Antibody substitutions against phosphoribosylamine-glycine ligase

The antibody Fv studied here covers a patch of loops, helix and strand on phosphoribosylamine-glycine ligase from Bacillota. The loops offer exposed backbone, small nonpolar side chains and a lysine, while a neighboring helix presents a phenylalanine among charged residues.

Target sequence: MKVLVIGGGGREHIIVKKLKESKRVSNIYAAPGNGGIANDATCVAIKDDAIDELVDFALKHQIDWTIVGPEVPLTKE

Starting antibody: VH: EVQLQQSGAELVKPGASVKLSCTASGFTVTYIYIHWVKQRPEKGLEWIGRISLSSGNTKYDPKFQDKATITADTSSNTAYLQLSSLTSEDTAVYYCAGTLYTLPGYWGQGTTLTVSS VL: DIQMTQSPASLSASVGETVTITCRASGNVNVFVAWYQQKQGKSPQLLVYNSNKLADGVPSRFSGSGSGTQYSLKINSLQPEDFGSYYCQHYYDLPYTFGGGTKLEIK

Backbone model:
Amino acid sequence: MKVLVIGGGGREHIIVKKLKESKRVSNIYAAPGNGGIANDATCVAIKDDAIDELVDFALKHQIDWTIVGPEVPLTKE
Amino acid sequence: EVQLQQSGAELVKPGASVKLSCTASGFTVTYIYIHWVKQRPEKGLEWIGRISLSSGNTKYDPKFQDKATITADTSSNTAYLQLSSLTSEDTAVYYCAGTLYTLPGYWGQGTTLTVSS
Amino acid sequence: DIQMTQSPASLSASVGETVTITCRASGNVNVFVAWYQQKQGKSPQLLVYNSNKLADGVPSRFSGSGSGTQYSLKINSLQPEDFGSYYCQHYYDLPYTFGGGTKLEIK
């Protein structure tokens, strides 16, 4: 199962560490993540408000779950 | 196996335009973007811009905004680089590259463009 | 725009030596720095991405490191096939930019 975590804060890193414990999760991506997250996930250079790029990435990399950080604006529309 | 195949070498006169092509073959769903990169022997690598093969959206380095036009034909999985008002400064090898996590990770073989008066 | 300042511009070393090439970004690029090798007459090939991740098929004698604005590529135990040109690149903010390159020559 492939997971995309959107954001780059400390809360996102905690989510990434918990996902890393799961045997069902095969790949963890973070957009954009941070230097600490990069130790536990594959960071991708997509800003957390670049909705079109995030959708393109999720489709092309067959992301099964997308987890949005608490203050990311993806909840509009 | 996925490959990026570029069009052949071009010899053109100053003032003309040229359109270079880059065709993805094999498995195309892994490329989000096709990038174009210019290389002159003594000047290194310069990123020109990119196009999304799914949406057609483009982004350019401002230095190339008036020189280059990047387009795509999704029915043939082909990206194009059009260069206008050619000068000797446009003599270079032009690479297309497919995406690895938004970076130009998978490169075509390059197309040599010579602008000669 | 973020500029990548790569050093040295050229480097001579012997087989078996360890060399380090550096890049400095003019602004924070998070971890989004790649390193490429280009042999004469060939396309660039990706060695390292996201600062320290080794691309598939790249020998483990290559390693990347760095954070913020300072990045390095290290080649342990140089082999004859390692000489050529090396480039760093950032891909965080548009436009993406490359370092000026390092020509690695074997003595």

Residues are numbered sequentially along each chain, not by an antibody scheme. All structures are model-generated, and every effect on binding is predicted from them rather than measured.

1. What does light-chain N50K do to the starting design? It makes the antibody far less likely to bind, by the model. The asparagine hydrogen-bonds to the backbone of target C43, whereas the lysine variant cannot be placed reliably on the target. A long, charged side chain probably fits poorly where a short amide meets the backbone.

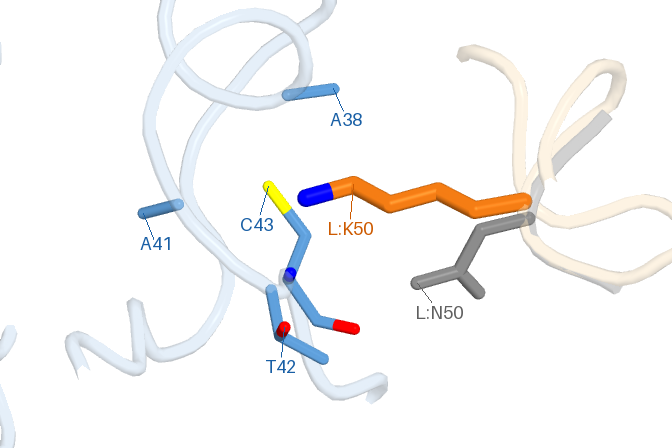
Light-chain N50K is laid onto the earlier pose near target A38, T42 and C43, with the old side chain gray, the new one orange and the target's residues blue. Here and below, any dashes link polar atoms that lie close in one sampled model; only those that persist from model to model count as bonds in the text.

2. How does the starting design fare with light-chain Y92W? It ranks better. Tyrosine rests against target K47, and tryptophan keeps that contact while reaching P32 and A45, so its broader ring seems to cover the loop surface more fully. Hydrogen bonds also appear from heavy-chain S52 to target D56 and from heavy-chain T102 to the target's A45 backbone. This becomes the best design so far.

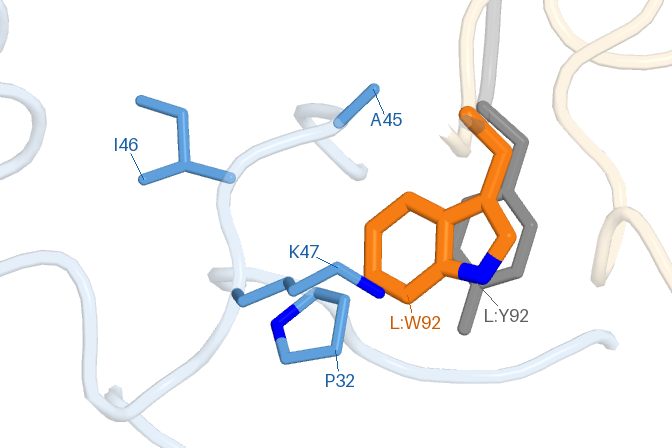
Light-chain Y92W is shown with target P32, A45, I46 and K47.

3. What follows from heavy-chain T102S, in CDR-H3? The modelled interaction gets weaker. Serine preserves the packing and backbone hydrogen bond at target A45 but no longer meets I46, which suggests that threonine's methyl group supplies useful nonpolar contact. Heavy-chain I32 also parts from target H61, and heavy-chain S52 from target D56. Threonine stays.

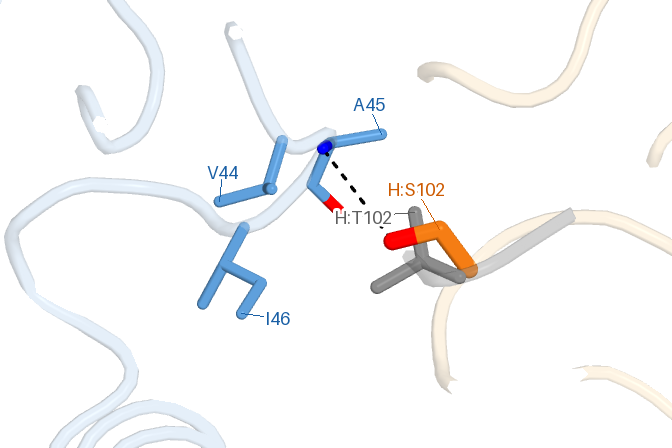
Heavy-chain T102S appears beside target V44, A45 and I46.

4. How does heavy-chain Y31S, in CDR-H1, compare with the best design so far? It ranks worse and is dropped. Either side chain only grazes target K60, so direct contacts explain little. However, neighboring heavy-chain I32 loses its packing against target F57, K60 and H61, so the tyrosine may help position the loop.

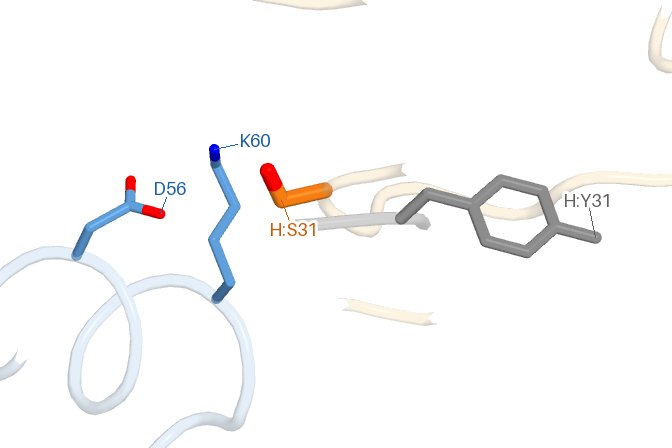
Heavy-chain Y31S is drawn with target D56 and K60.

5. What is the effect of heavy-chain S52R, in CDR-H2? The substitution is predicted to be damaging. A hydrogen bond to target D56 becomes a salt bridge, and heavy-chain Y31 gains contact with target L59 and K60. Yet heavy-chain I32 comes away from target F57, K60 and H61, a loss that apparently outweighs those gains. Serine is kept.

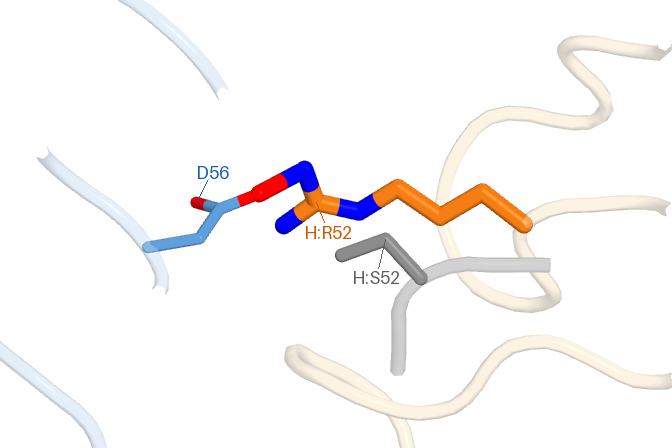
Heavy-chain S52R is shown next to target D56.

6. What happens with light-chain F32W, in CDR-L1? The design ranks far worse. Phenylalanine sits against target P32, C43, V44 and A45, but with tryptophan the model finds no dependable binding arrangement. This site may be too snug for the larger ring, and phenylalanine remains.

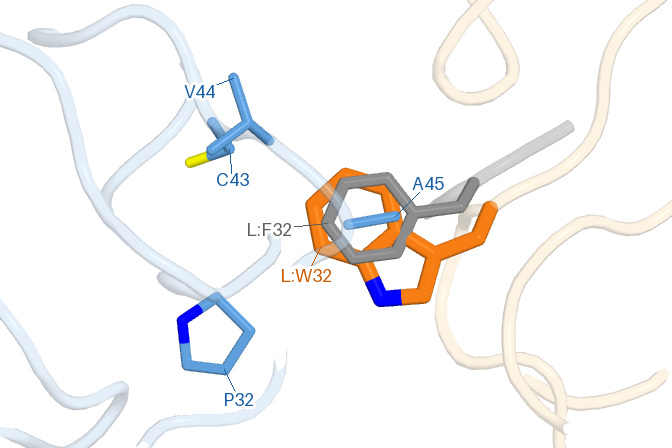
Light-chain F32W appears with target P32, C43, V44 and A45.

7. How does the design respond to light-chain N30R, in the same loop? The modelled interaction gets much weaker. Asparagine's hydrogen bond to the backbone of target G33 gives way to arginine lying against target P32. Farther off, heavy-chain S52 loses its bond to target D56, and heavy-chain Y101 leaves target V44. Accommodating the long, positive side chain may shift the antibody, and the substitution is not kept.

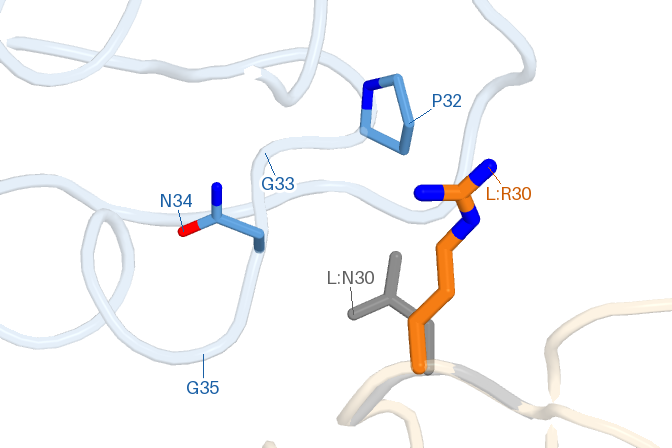
Light-chain N30R is drawn beside target P32, G33, N34 and G35.

8. Where does light-chain D93E, in CDR-L3, leave the antibody? It is less likely to bind, by the model. Both acids form a salt bridge with target K47. With glutamate, heavy-chain Y31 gains target K60, but heavy-chain I32 loses target F57, K60 and H61. The extra methylene perhaps nudges the whole pose. Aspartate stays.

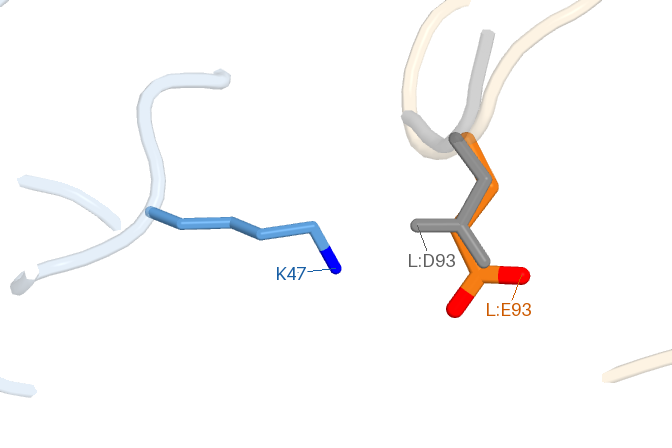
Light-chain D93E is shown with target K47.

9. What comes of light-chain W92Q? It is predicted to be severely damaging. Tryptophan covers target P32, A45 and K47, while the glutamine variant has no trustworthy placement. Taken with the earlier tyrosine, this suggests that the site favors a broad aromatic face over a flexible polar group. Tryptophan is retained.

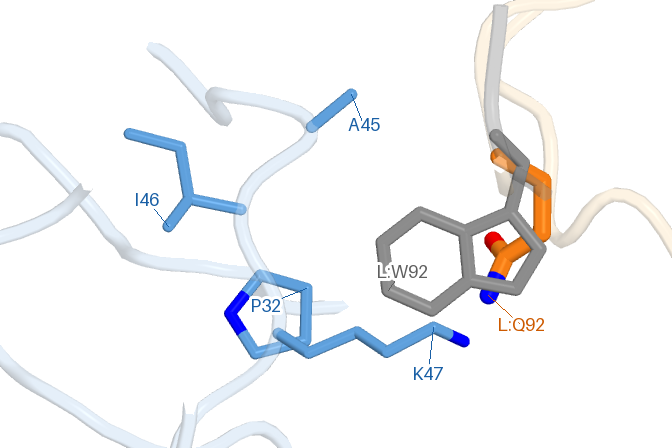
Light-chain W92Q is laid onto the earlier pose beside target P32, A45, I46 and K47.

10. How do heavy-chain I32E and Y101L fare together with light-chain N30L? The combination is predicted to be advantageous. Heavy-chain E32 trades packing against target F57, K60 and H61 for a salt bridge with K60. Heavy-chain L101 keeps tyrosine's contacts with target Y29, T42 and F57 but gives up V44 and H61. Light-chain L30 exchanges the bond to target G33 for nonpolar contact with target P32. Meanwhile, heavy-chain Y31 settles against target L59 and K60, heavy-chain Y33 replaces S52 as the hydrogen-bond partner of target D56, and heavy-chain T102 lets go of target A45. Charge pairing and a reseated CDR-H1 may explain the gain, but no single substitution can be credited. All three are carried forward in the best design so far.

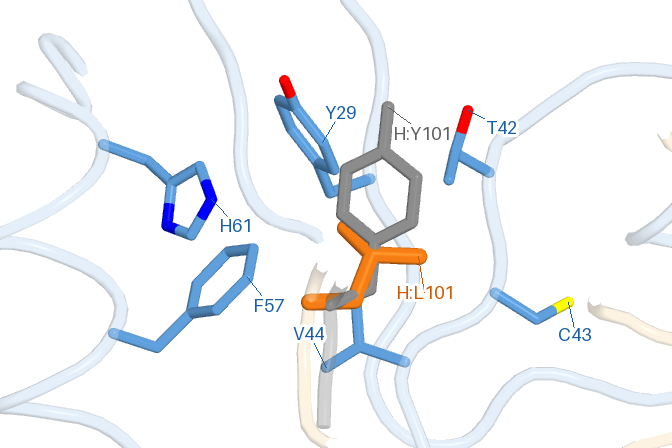
Heavy-chain Y101L is shown among target Y29, T42, V44, F57 and H61.

11. What does heavy-chain Y31N do in this new setting? The modelled interaction weakens. Tyrosine now lies against target L59 and K60, whereas asparagine only brushes them and D56. The small amide probably cannot replace a ring's contact with leucine and the hydrocarbon stem of lysine. Tyrosine remains.

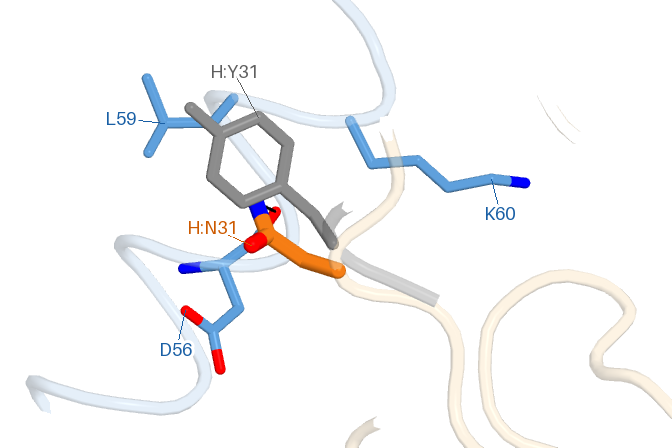
Heavy-chain Y31N appears near target D56, L59 and K60.

12. What results from heavy-chain R50H and L101T with light-chain L30V? The variant ranks far worse and is set aside. Heavy-chain H50 loses arginine's salt bridge to target E53 and finds no lasting partner. Heavy-chain T101 keeps target F57 but swaps Y29 and T42 for I46, and light-chain V30 merely skims target P32, G33 and N34. Hydrogen bonds from heavy-chain Y33 to target D56 and heavy-chain T99 to target K60 also disappear. The shorter side chains may lack the necessary reach, though their effects cannot be separated.

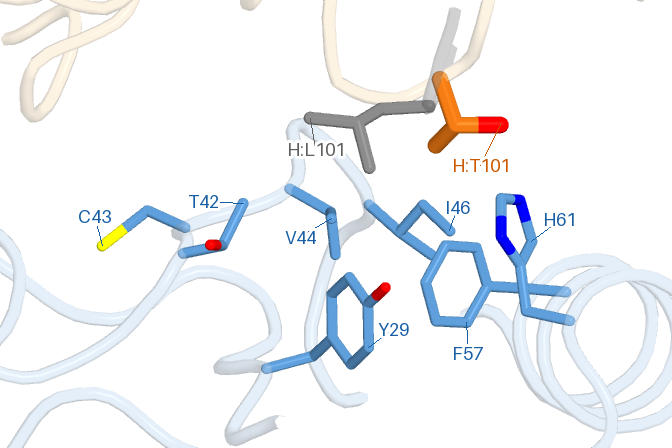
Heavy-chain L101T is drawn with target Y29, T42, I46 and F57.

13. How does the antibody do with heavy-chain T28A and Y31R plus light-chain F32L? By the model, it is much less likely to bind. Beforehand, heavy-chain T28 meets target K60, heavy-chain Y31 meets target L59 and K60, and light-chain F32 covers target P32 and C43 through A45. Afterward, no convincing complex emerges. Lost aromatic packing or a positive charge near target K60 could be responsible, but the trial isolates neither. None of these substitutions is kept.

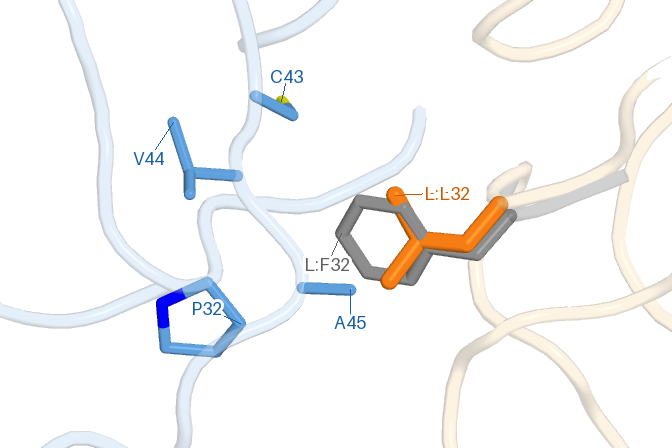
Light-chain F32L is laid onto the earlier pose near target P32, C43, V44 and A45.

14. What is the outcome of heavy-chain T102Y? The modelled interaction gets far weaker. Like threonine, tyrosine touches target I46, and it adds packing against E53 and F57 and a hydrogen bond to D56. Heavy-chain Y33 also gains a bond to target E53, and heavy-chain L101 reaches target H61. However, heavy-chain Y31 leaves target L59 and K60, and the salt bridge from heavy-chain E32 breaks. The bulky ring seems to make its contacts at the expense of CDR-H1, so threonine stays.

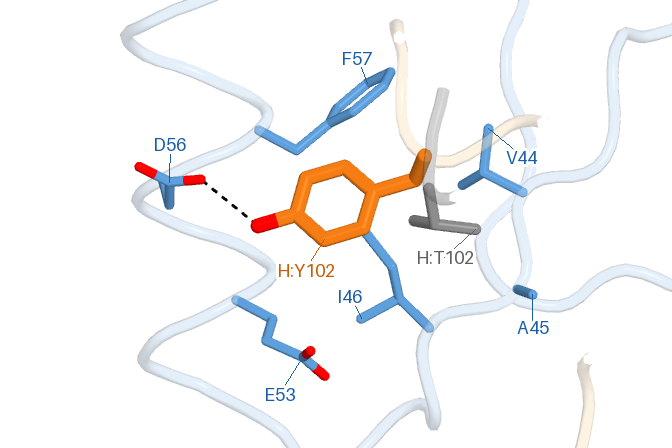
Heavy-chain T102Y is shown with target I46, E53, D56 and F57.

15. What about heavy-chain Y33H and L101W alongside light-chain W92Y? Together they are predicted to be highly damaging, and none is adopted. Heavy-chain H33 loses tyrosine's hydrogen bond and packing at target D56. Heavy-chain W101 keeps target F57 and gains H61 but leaves Y29 and T42. Light-chain Y92 holds target K47 while losing P32, A45 and I46, and light-chain K53 no longer bonds to the target's A38 backbone. Trial 2 suggests that the return to tyrosine contributes, but each substitution's share is unknown.

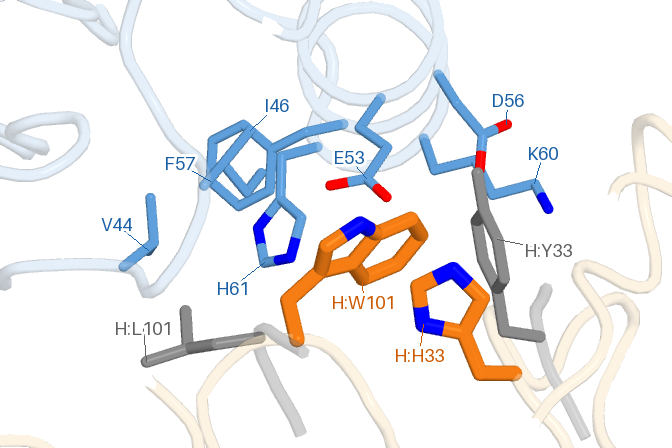
Heavy-chain L101W and Y33H appear with target V44, I46, E53, D56, F57, K60 and H61.

16. How does heavy-chain Y31E compare with the best design so far? It ranks far worse. Tyrosine's packing against target L59 and K60 is replaced by a salt bridge to K60. Heavy-chain E32 gains packing against target F57 and K60, while heavy-chain T99 loses its hydrogen bond to that lysine. With an acid already next door, another probably offers too little to compensate for the missing ring.

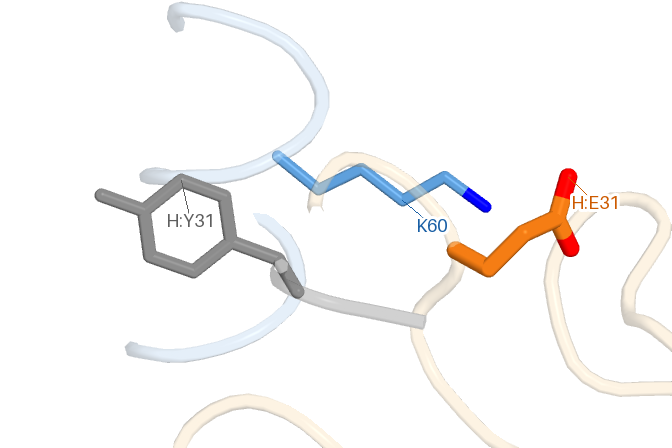
Heavy-chain Y31E is shown beside target K60, with the old binder laid onto the new pose.

The best design overall comes from trial 10 and carries heavy-chain I32E and Y101L with light-chain N30L and Y92W. It ranks far better than the start, and its interface is predicted with confidence.

Final antibody: VH: EVQLQQSGAELVKPGASVKLSCTASGFTVTYEYIHWVKQRPEKGLEWIGRISLSSGNTKYDPKFQDKATITADTSSNTAYLQLSSLTSEDTAVYYCAGTLLTLPGYWGQGTTLTVSS VL: DIQMTQSPASLSASVGETVTITCRASGNVLVFVAWYQQKQGKSPQLLVYNSNKLADGVPSRFSGSGSGTQYSLKINSLQPEDFGSYYCQHYWDLPYTFGGGTKLEIK

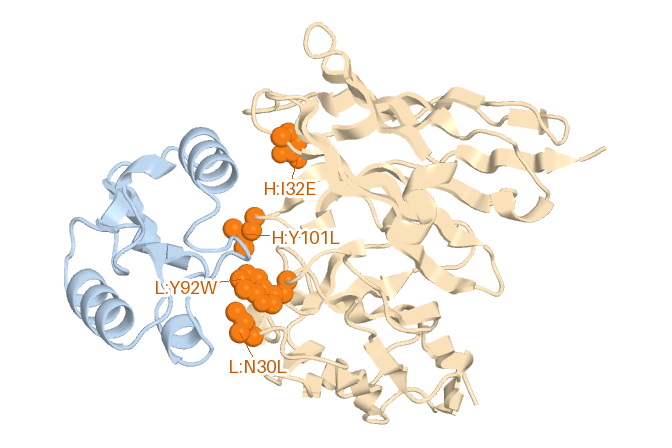
The whole final complex shows the target in pale blue and the binder in pale orange, with side chains that differ from the start as orange spheres.

Over the target's loops, the predictions favor closely fitted aromatics: light-chain F32 against target P32 and C43 through A45, and light-chain W92 across target P32 and A45 through K47. Beside them they favor short polar partners, with light-chain N50 at the target's C43 backbone and light-chain D93 at target K47.

Along the helix, the favored design places the ring of heavy-chain Y31 on target L59 and K60, and pairs heavy-chain E32, Y33 and R50 with target K60, D56 and E53, respectively. Heavy-chain T102, against target I46, is preferred to both serine and tyrosine. Leucines at heavy-chain 101 and light-chain 30 supply nonpolar contact, though they and heavy-chain E32 are supported only as a set.

The predictions argue against long, positive side chains at light-chain 30 and 50 or heavy-chain 52, extra bulk at light-chain 32 or heavy-chain 102, and removing the ring at heavy-chain 31 or light-chain 92. They favor a good fit across loops and helix together, since a new salt bridge or hydrogen bond need not repay the contacts it displaces.